# Mutating a minibinder against a Ramlibacter DUF2844 protein

The target is a DUF2844 domain-containing protein from Ramlibacter: MAASGSCWAALGEPAAALARVAGTTSVTAQTPAGARYTQLTRRLESGTEVREYADAAGTVFAVSWSGPFLPDLRALLGTHFAALEEHASGVGRASAVSIQRPEVAILSGGRMGAFQGRAWLPRQLPAGFDPRAVP

The starting design is a 66-residue minibinder: SKKYLKLAEKYLNSISQEEYRKEFADLVDQFVEKKGPEAADKFFEKLIDPKNPNLVALYLTIYIQQ

Backbone model:
């Protein structure tokens, strides 16, 4: 993760550089169990909104996107992009993207003009965080 | 090869908004440029949901971003 080259922290990486990027909205929140997290939101030039969720240590544990075009998924998912590559190699068998692994979960769907998706690290979720309940 | 063109047109014609049709066509062009026309033929021949251009757009994006 280099401050000079990337506007995104990948899933599982520190989010500190993102908080300093112009146009990033940062909101601190708590889960029902009292665990604190930060939502970092940016709108891409395409109109798509990307949200990264960082725990109290500043590590990105979840990401979501919604909008007219898909974001740079390799940048957002980092090493976890491999799960999408493996899923895509079986393209003829899939009806939707739903990856549920112990290390990473990825949901992607929607339609042209209104894509939506999310990914999270099940083992890194703050206590009480519901990855399907947030934007 | 031109097999992928007919299949891609089928998905393209199912997209009602012109700007999104242009985006889909651009994705197909990028895929062919990076992977070649034979790979594109295989990609479109193996789709399990030929009526869902949104999944096709996602998979094209994944292959382009590899």
């Amino acid at each position: 993760m280099a401050a000079s080259g990337s506007c995104w922290a990948a899933l599982g990486e520190p989010a500190a550089a993102l908080a300093r990027v112009a146009g990033t909205t940062s909101v601190t929140a708590q889960t029902p169990a009292g665990a604190r997290y930060t939502q970092l939101t940016r709108r891409l030039e395409s109109g798509t909104e990307v949200r990264e969720y960082a725990d109290a240590a500043g590590t990105v544990f979840a990401v979501s996107w919604s909008g007219p075009f898909l974001p740079d998924l390799r940048a957002l998912l980092g090493t976890h992009f491999a799960a999408l590559e493996e899923h895509a190699s079986g393209v003829g068998r899939a009806s939707a993207v739903s990856i549920q692994r112990p290390e990473v979960a990825i949901l992607s769907g929607g339609r042209m003009g209104a894509f939506q998706g999310r990914a999270w690290l099940p083992r890194q979720l703050p206590a009480g965080f519901d990855p399907r309940a947030v934007p | 090869s031109k097999k992928y063109l007919k299949l891609a047109e089928k998905y393209l014609n199912s997209i009602s908004q012109e700007e999104y049709r242009k985006e889909f066509a651009d994705l197909v062009d990028q895929f062919v440029e990076k992977k070649g026309p034979e790979a594109a033929d295989k990609f479109f021949e193996k789709l399990i949901d030929p009526k869902n251009p949104n999944l096709v757009a996602l998979y094209l994006t994944i292959y382009i971003q590899q």

The binder lays its fourth helix across a largely hydrophobic surface that includes target Leu70, Phe81, Leu84, Ala88 and Val97. Its second helix meets two target loops carrying Phe69 and Met112, while binder Ile48 rests against another, from Gly92 to Ala94. All structures and binding outcomes here are computed, not measured. Each trial mutates the current lead, initially the starting design.

## Trial 1: A57L

Binder Ala57, on helix 4, sits against target Met112. Predicted affinity for the A57L variant goes down. The binder can no longer be placed reliably, and I suspect there is too little room for leucine.

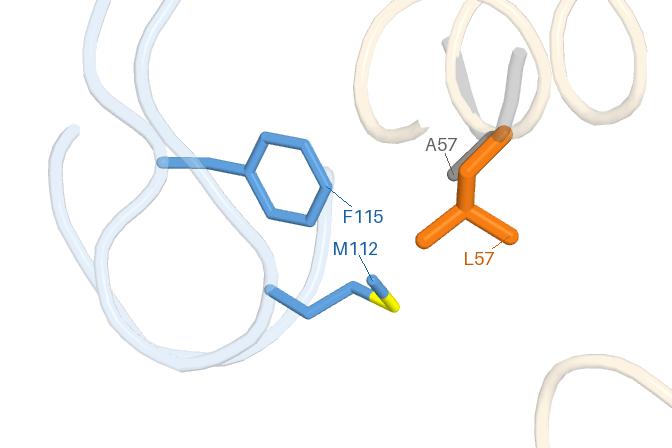
A57L beside target Met112 and Phe115, with the old side chain gray, the new one orange and target residues blue. These views use one predicted model apiece and draw its polar contacts as dashes; a bond that most other predictions lack is treated as absent in the text.

## Trial 2: N54E

Binder Asn54, early in helix 4, touches target Arg111 and hydrogen-bonds to the Met112 backbone. With N54E, modelled affinity rises sharply, and this becomes the current lead. Glutamate gives up the hydrogen bond but lies along target Gly110, Arg111, Met112 and Phe115. Binder Phe24 and Pro53 now reach Met112 too, although Tyr20 leaves target Pro68 and Phe69. The broader fit probably explains the gain, perhaps helped by a negative charge near Arg111.

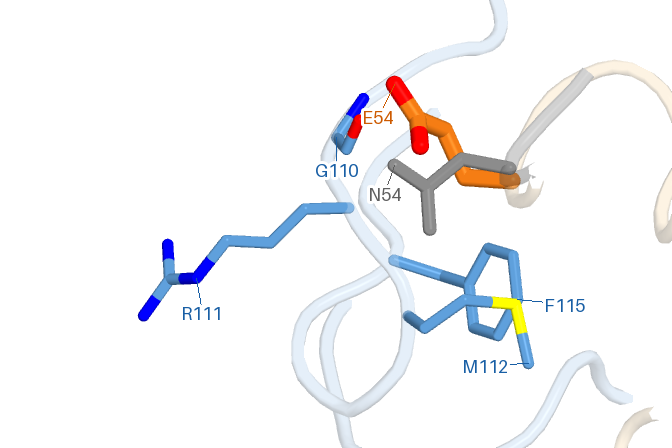
N54E with target Gly110, Arg111, Met112 and Phe115.

## Trial 3: E54I

Isoleucine replaces that glutamate against target Gly110 to Met112 and Phe115. Following E54I, the target is expected to be bound far more weakly than by the current lead. No dependable pose emerges. A rigid, branched hydrocarbon may suit this loop poorly compared with a flexible chain with a polar tip.

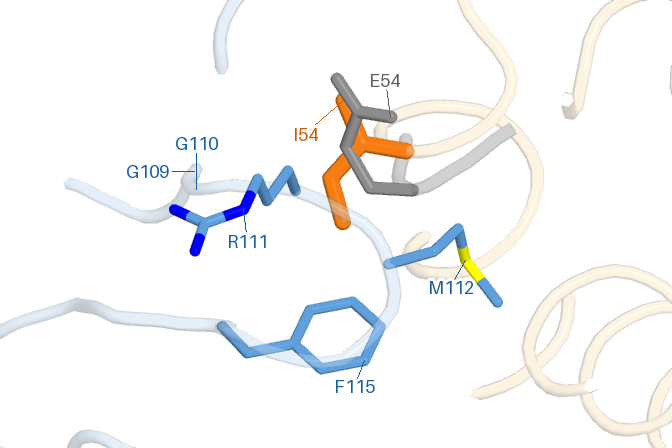
E54I with target Gly109 to Met112 and Phe115.

## Trial 4: L58K

Binder Leu58, midway along helix 4, contacts target Leu70 and Val97. Given L58K, the model expects greatly diminished binding. The docking becomes uncertain, plausibly because lysine would bury a charge between two hydrophobic side chains.

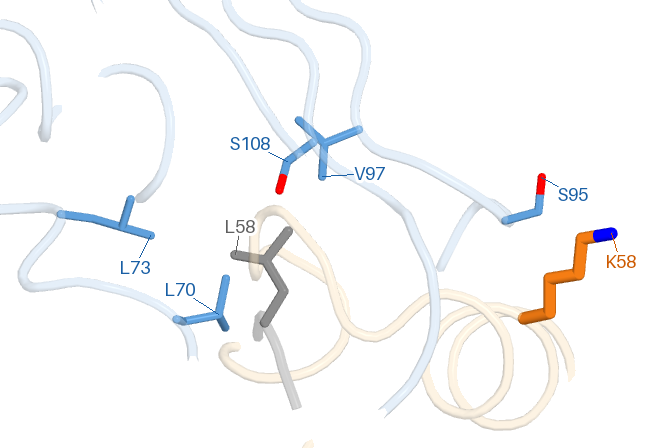
L58K laid onto the earlier design's pose, near target Leu70, Leu73 and Val97.

## Trial 5: E23L

Binder Glu23, on helix 2, lies against target Phe69 and Met112. For the E23L variant, predicted binding deteriorates. Leucine keeps Phe69 but loses Met112, while binder Tyr20 regains target Pro68. Hydrophobicity alone seems insufficient here without the reach to span both loops.

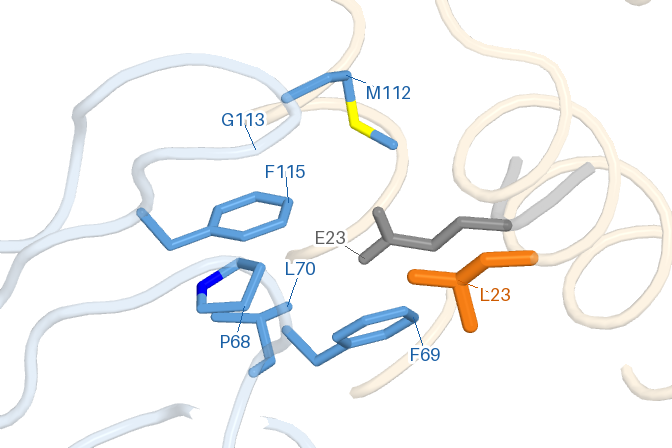
E23L with target Pro68, Phe69 and Met112.

## Trial 6: Y20R

Binder Tyr20, also on helix 2, covers target Met112 and Gly113. Y20R renders the binder much less potent in the prediction, with no well-defined binding mode. A flat ring probably fits over this stretch of loop better than a flexible, charged arginine.

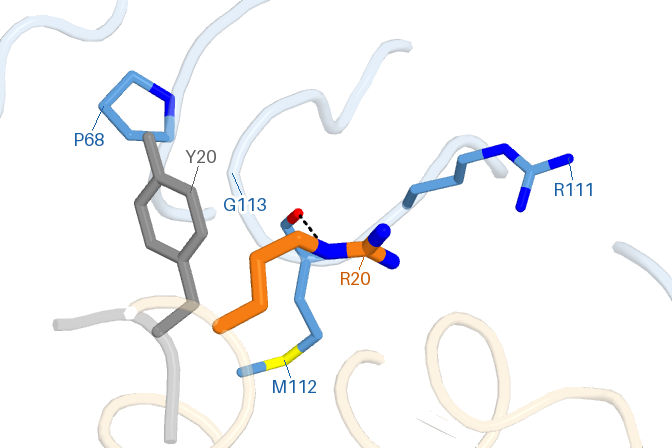
Y20R with target Pro68, Arg111, Met112 and Gly113.

## Trial 7: A57F

In the current lead, Ala57 touches target Phe115. Predicted affinity for the A57F variant drops steeply, and its placement is unreliable. Leucine hurts and the larger phenylalanine hurts badly, which suggests a tight space.

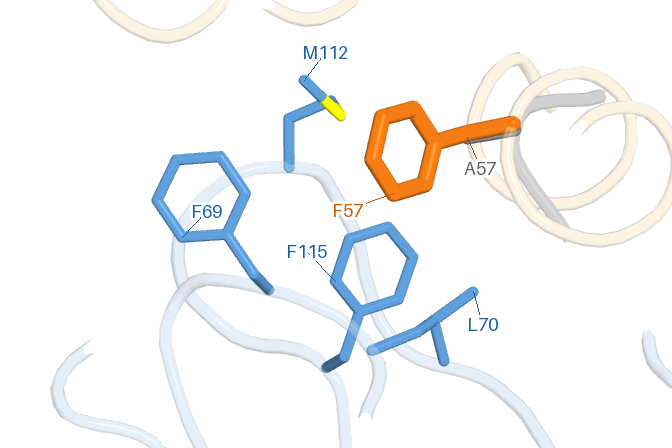
A57F with target Phe69, Leu70, Met112 and Phe115.

## Trial 8: L55A

Binder Leu55, on helix 4, rests on target Ala94, Ser95 and Ala96. When the binder is modified through L55A, its computed affinity rises, and the mutation is carried forward. Alanine keeps Ala94 and Ser95, and binder Tyr59 gains target Val91 and Ala94. Removing bulk may let this target loop settle against the helix.

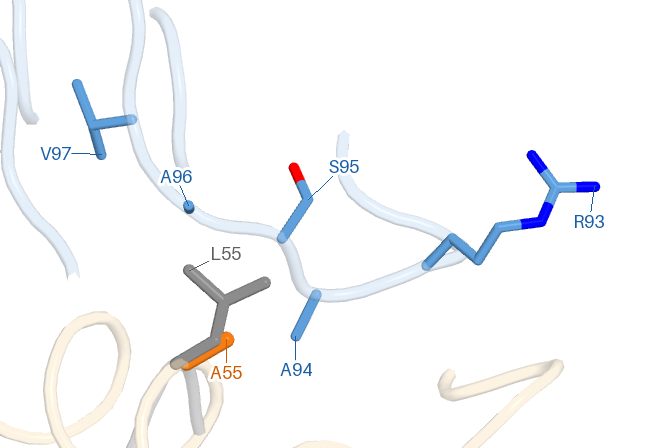
L55A with target Arg93 to Val97.

## Trial 9: A55G

The binder's new Ala55 meets target Ala94 and Ser95. Following A55G, the target is predicted to be bound far less well than by the current lead. Glycine only grazes the surface, and binder Glu54 loses target Arg111 and Phe115, despite new hydrogen bonds from the backbone of binder Leu47 and Ile48. A methyl group probably supplies enough packing while keeping the helix stable.

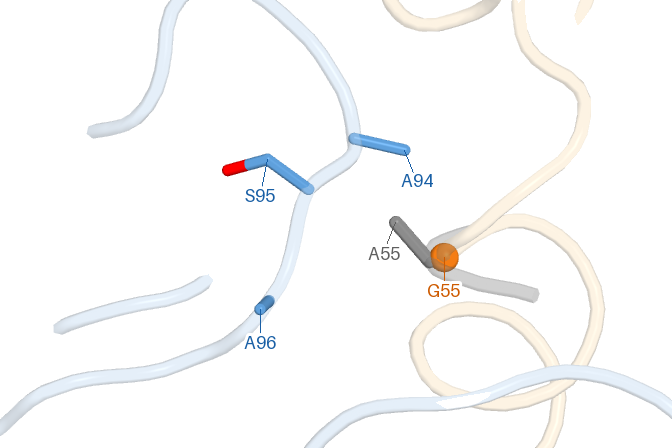
A55G with target Ala94, Ser95 and Ala96.

## Trial 10: E54T

Binder Glu54 here contacts target Gly110, Arg111 and Phe115. Given E54T, the model expects diminished binding. Threonine keeps those partners and adds a hydrogen bond to the target's Met112 backbone, so the contacts do not explain the loss. Asparagine makes such a bond too, and both trail glutamate, hinting that length or charge matters more.

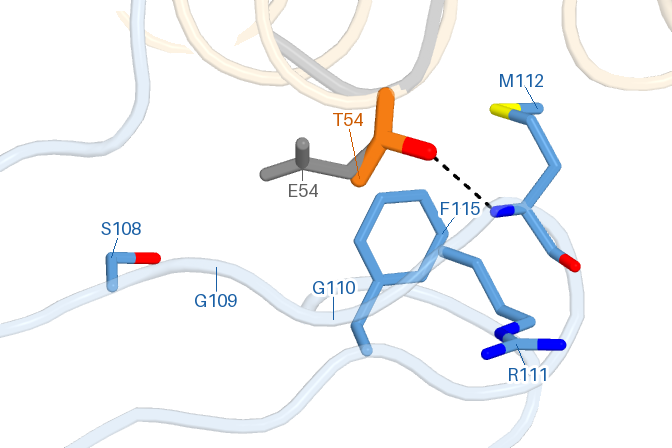
E54T with target Ser108 to Met112 and Phe115.

## Trial 11: I15L

Binder Ile15, in the loop before helix 2, touches target Met112. For the I15L variant, modelled binding deteriorates severely. Leucine still reaches Met112, but binder Pro53 loses it, and binder Tyr59 loses its packing against target His87. Moving a single branch point may be enough to shift how the binder sits.

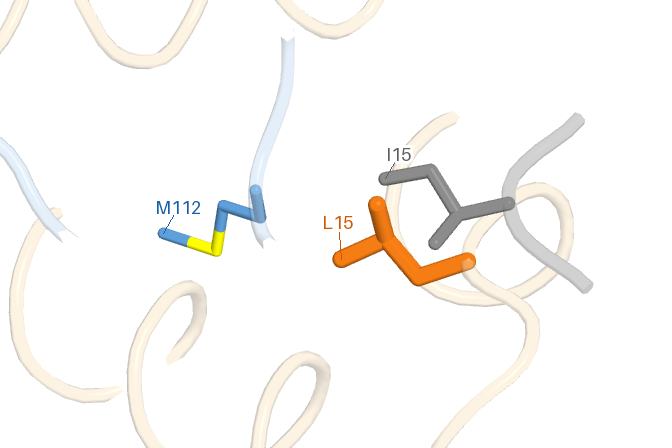
I15L beside target Met112.

## Trial 12: A57G

Binder Ala57 now contacts both Met112 and Phe115 of the target. A57G is predicted to make the binder far weaker. Glycine makes little contact, and binder Phe24 and Pro53 both come off Met112. Alanine seems to fill a small space that leucine and phenylalanine overfill, and glycine may also loosen the helix.

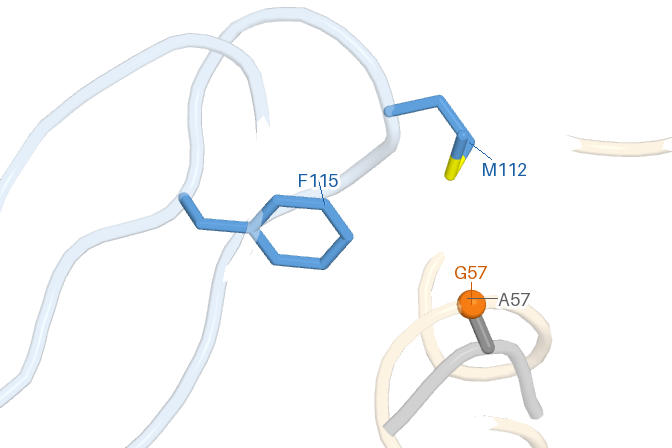
A57G with target Met112 and Phe115.

## Trial 13: E23Y

Binder Glu23 still spans target Phe69 and Met112. Predicted affinity for the E23Y variant goes up, making it the current lead. Tyrosine keeps both partners, adds target Phe115 and hydrogen-bonds to the Leu70 backbone. Binder Tyr20 regains Phe69, though binder Ala57 loses Met112. The likely advantage over leucine is a long aromatic side chain that fits among the target's rings and ends in a hydroxyl.

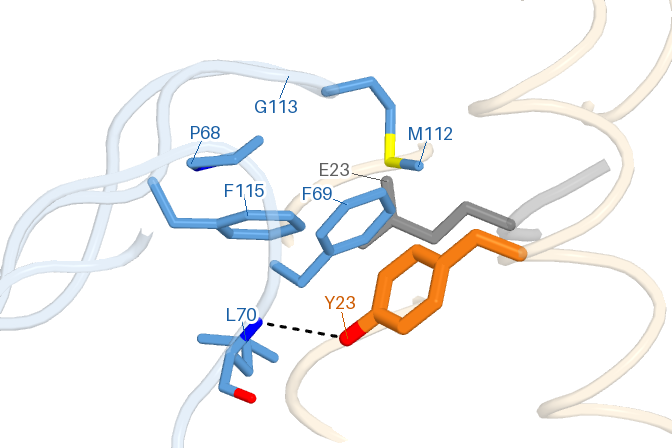
E23Y with target Phe69, Leu70, Met112 and Phe115.

## Trial 14: Y59Q

Binder Tyr59, on helix 4, hydrogen-bonds to target His87 and lies against it, Ala88, Val91 and Ala94. With Y59Q, computed affinity holds roughly steady, and the current lead stays. Glutamine trades those contacts for a hydrogen bond to the Ala88 backbone, which may compensate for the lost packing.

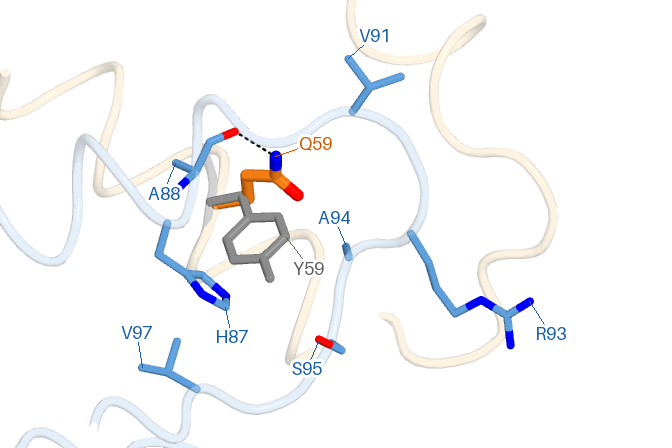
Y59Q with target His87, Ala88, Val91 and Ala94.

## Trial 15: Y63F

Binder Tyr63, a turn further along, touches target Ala88 and hydrogen-bonds to its backbone. Following Y63F, the target is expected to be bound about as well as by the current lead, which is retained. Phenylalanine keeps the contact without the bond, so the hydroxyl apparently adds little.

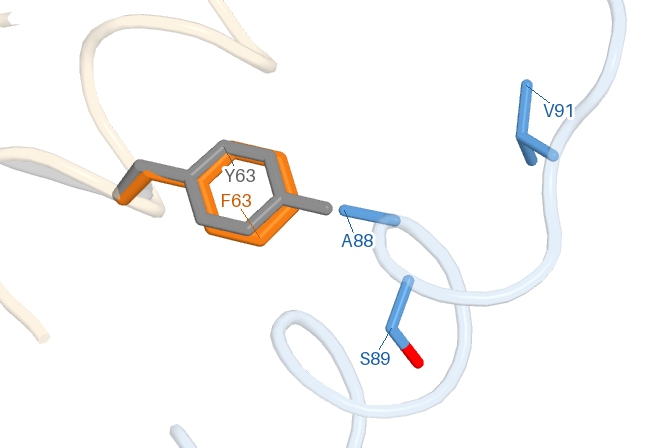
Y63F with target Ala88, Ser89 and Val91.

## Trial 16: L47M

Leu47, in a binder loop, only brushes target Gly92 and Ala94. Given L47M, the model expects essentially unaltered binding, and the mutation is not kept. Methionine settles against target Arg93 and Ala94, and binder Tyr59 gains a hydrogen bond to the target's Ser95 backbone. The cost of ordering a flexible side chain may offset these gains.

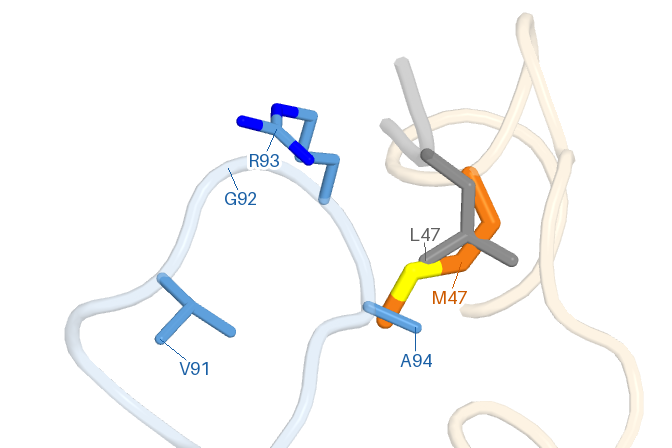
L47M with target Val91 to Ala94.

## Trial 17: F24M

Binder Phe24, on helix 2, presses on target Met112. For the F24M variant, predicted binding deteriorates sharply, and no trustworthy complex results. The ring may both enclose Met112 and brace the binder's own helices.

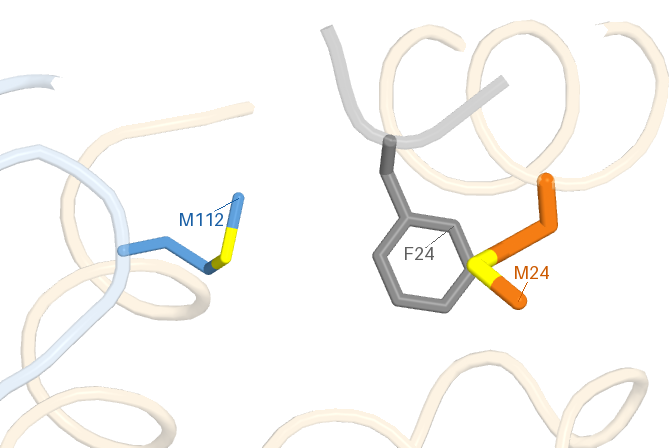
F24M laid onto the earlier design's pose, beside target Met112.

## Trial 18: Y23R

Binder Tyr23 contacts target Phe69, Met112 and Phe115 and hydrogen-bonds to the Leu70 backbone. Y23R renders the binder much less potent in the model. Arginine keeps only Phe69, which binder Glu19 and Tyr20 both lose, and new hydrogen bonds to target Gly92 and Ser95 do not compensate. Length alone seems no substitute for the ring.

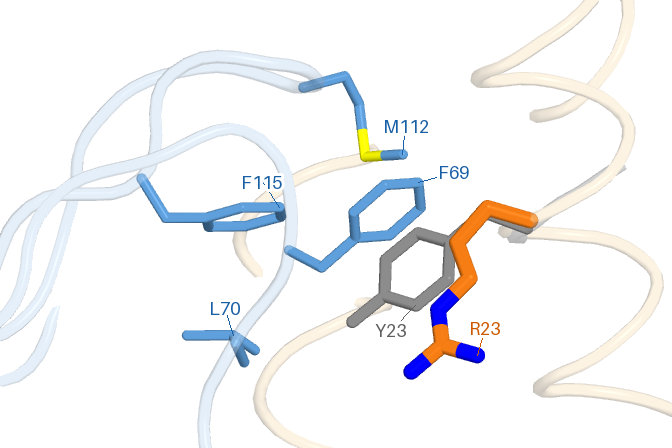
Y23R with target Phe69, Leu70, Met112 and Phe115.

## The design with N54E + L55A + E23Y

The best design carries N54E + L55A + E23Y. Its interface is confidently modelled, and it is predicted to bind far better than the starting design.

Its sequence is: SKKYLKLAEKYLNSISQEEYRKYFADLVDQFVEKKGPEAADKFFEKLIDPKNPEAVALYLTIYIQQ

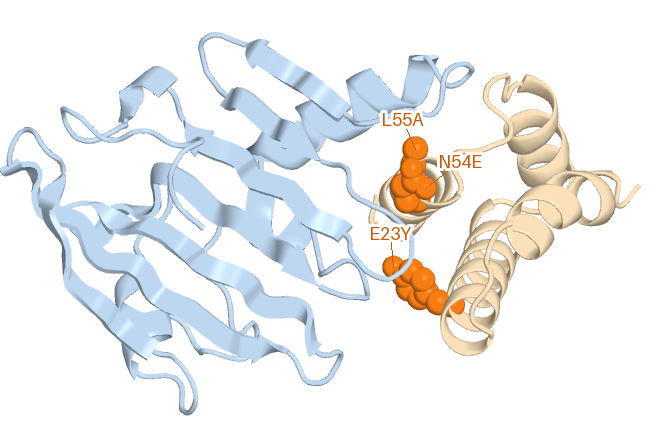
The final complex, with the target pale blue, the binder pale orange and the side chains changed by N54E + L55A + E23Y as orange spheres.

## What this target wants

The predictions favor a close fit around target Met112 and its neighbors Phe69 and Phe115. On the binder, that means isoleucine at 15, aromatic rings at 20 and 24, and a tyrosine at 23 that also reaches the target's Leu70 backbone. At 54, glutamate is preferred to asparagine, threonine or isoleucine.

Along the binder's helix 4, they favor alanine at 55 and 57, where both more bulk and less are penalized, and hydrophobic leucine at 58, facing target Leu70 and Val97. Binder positions 47, 59 and 63 each tolerate the one substitution tried. Binder Ile62 and Gln65 contact the region around target Phe81 but remain untested.

The changes to avoid, on these predictions, are glycine or large side chains at binder positions 55 and 57, positive residues at 20, 23 and 58, and even conservative swaps at 15 and 24, where shape appears to matter as much as hydrophobicity.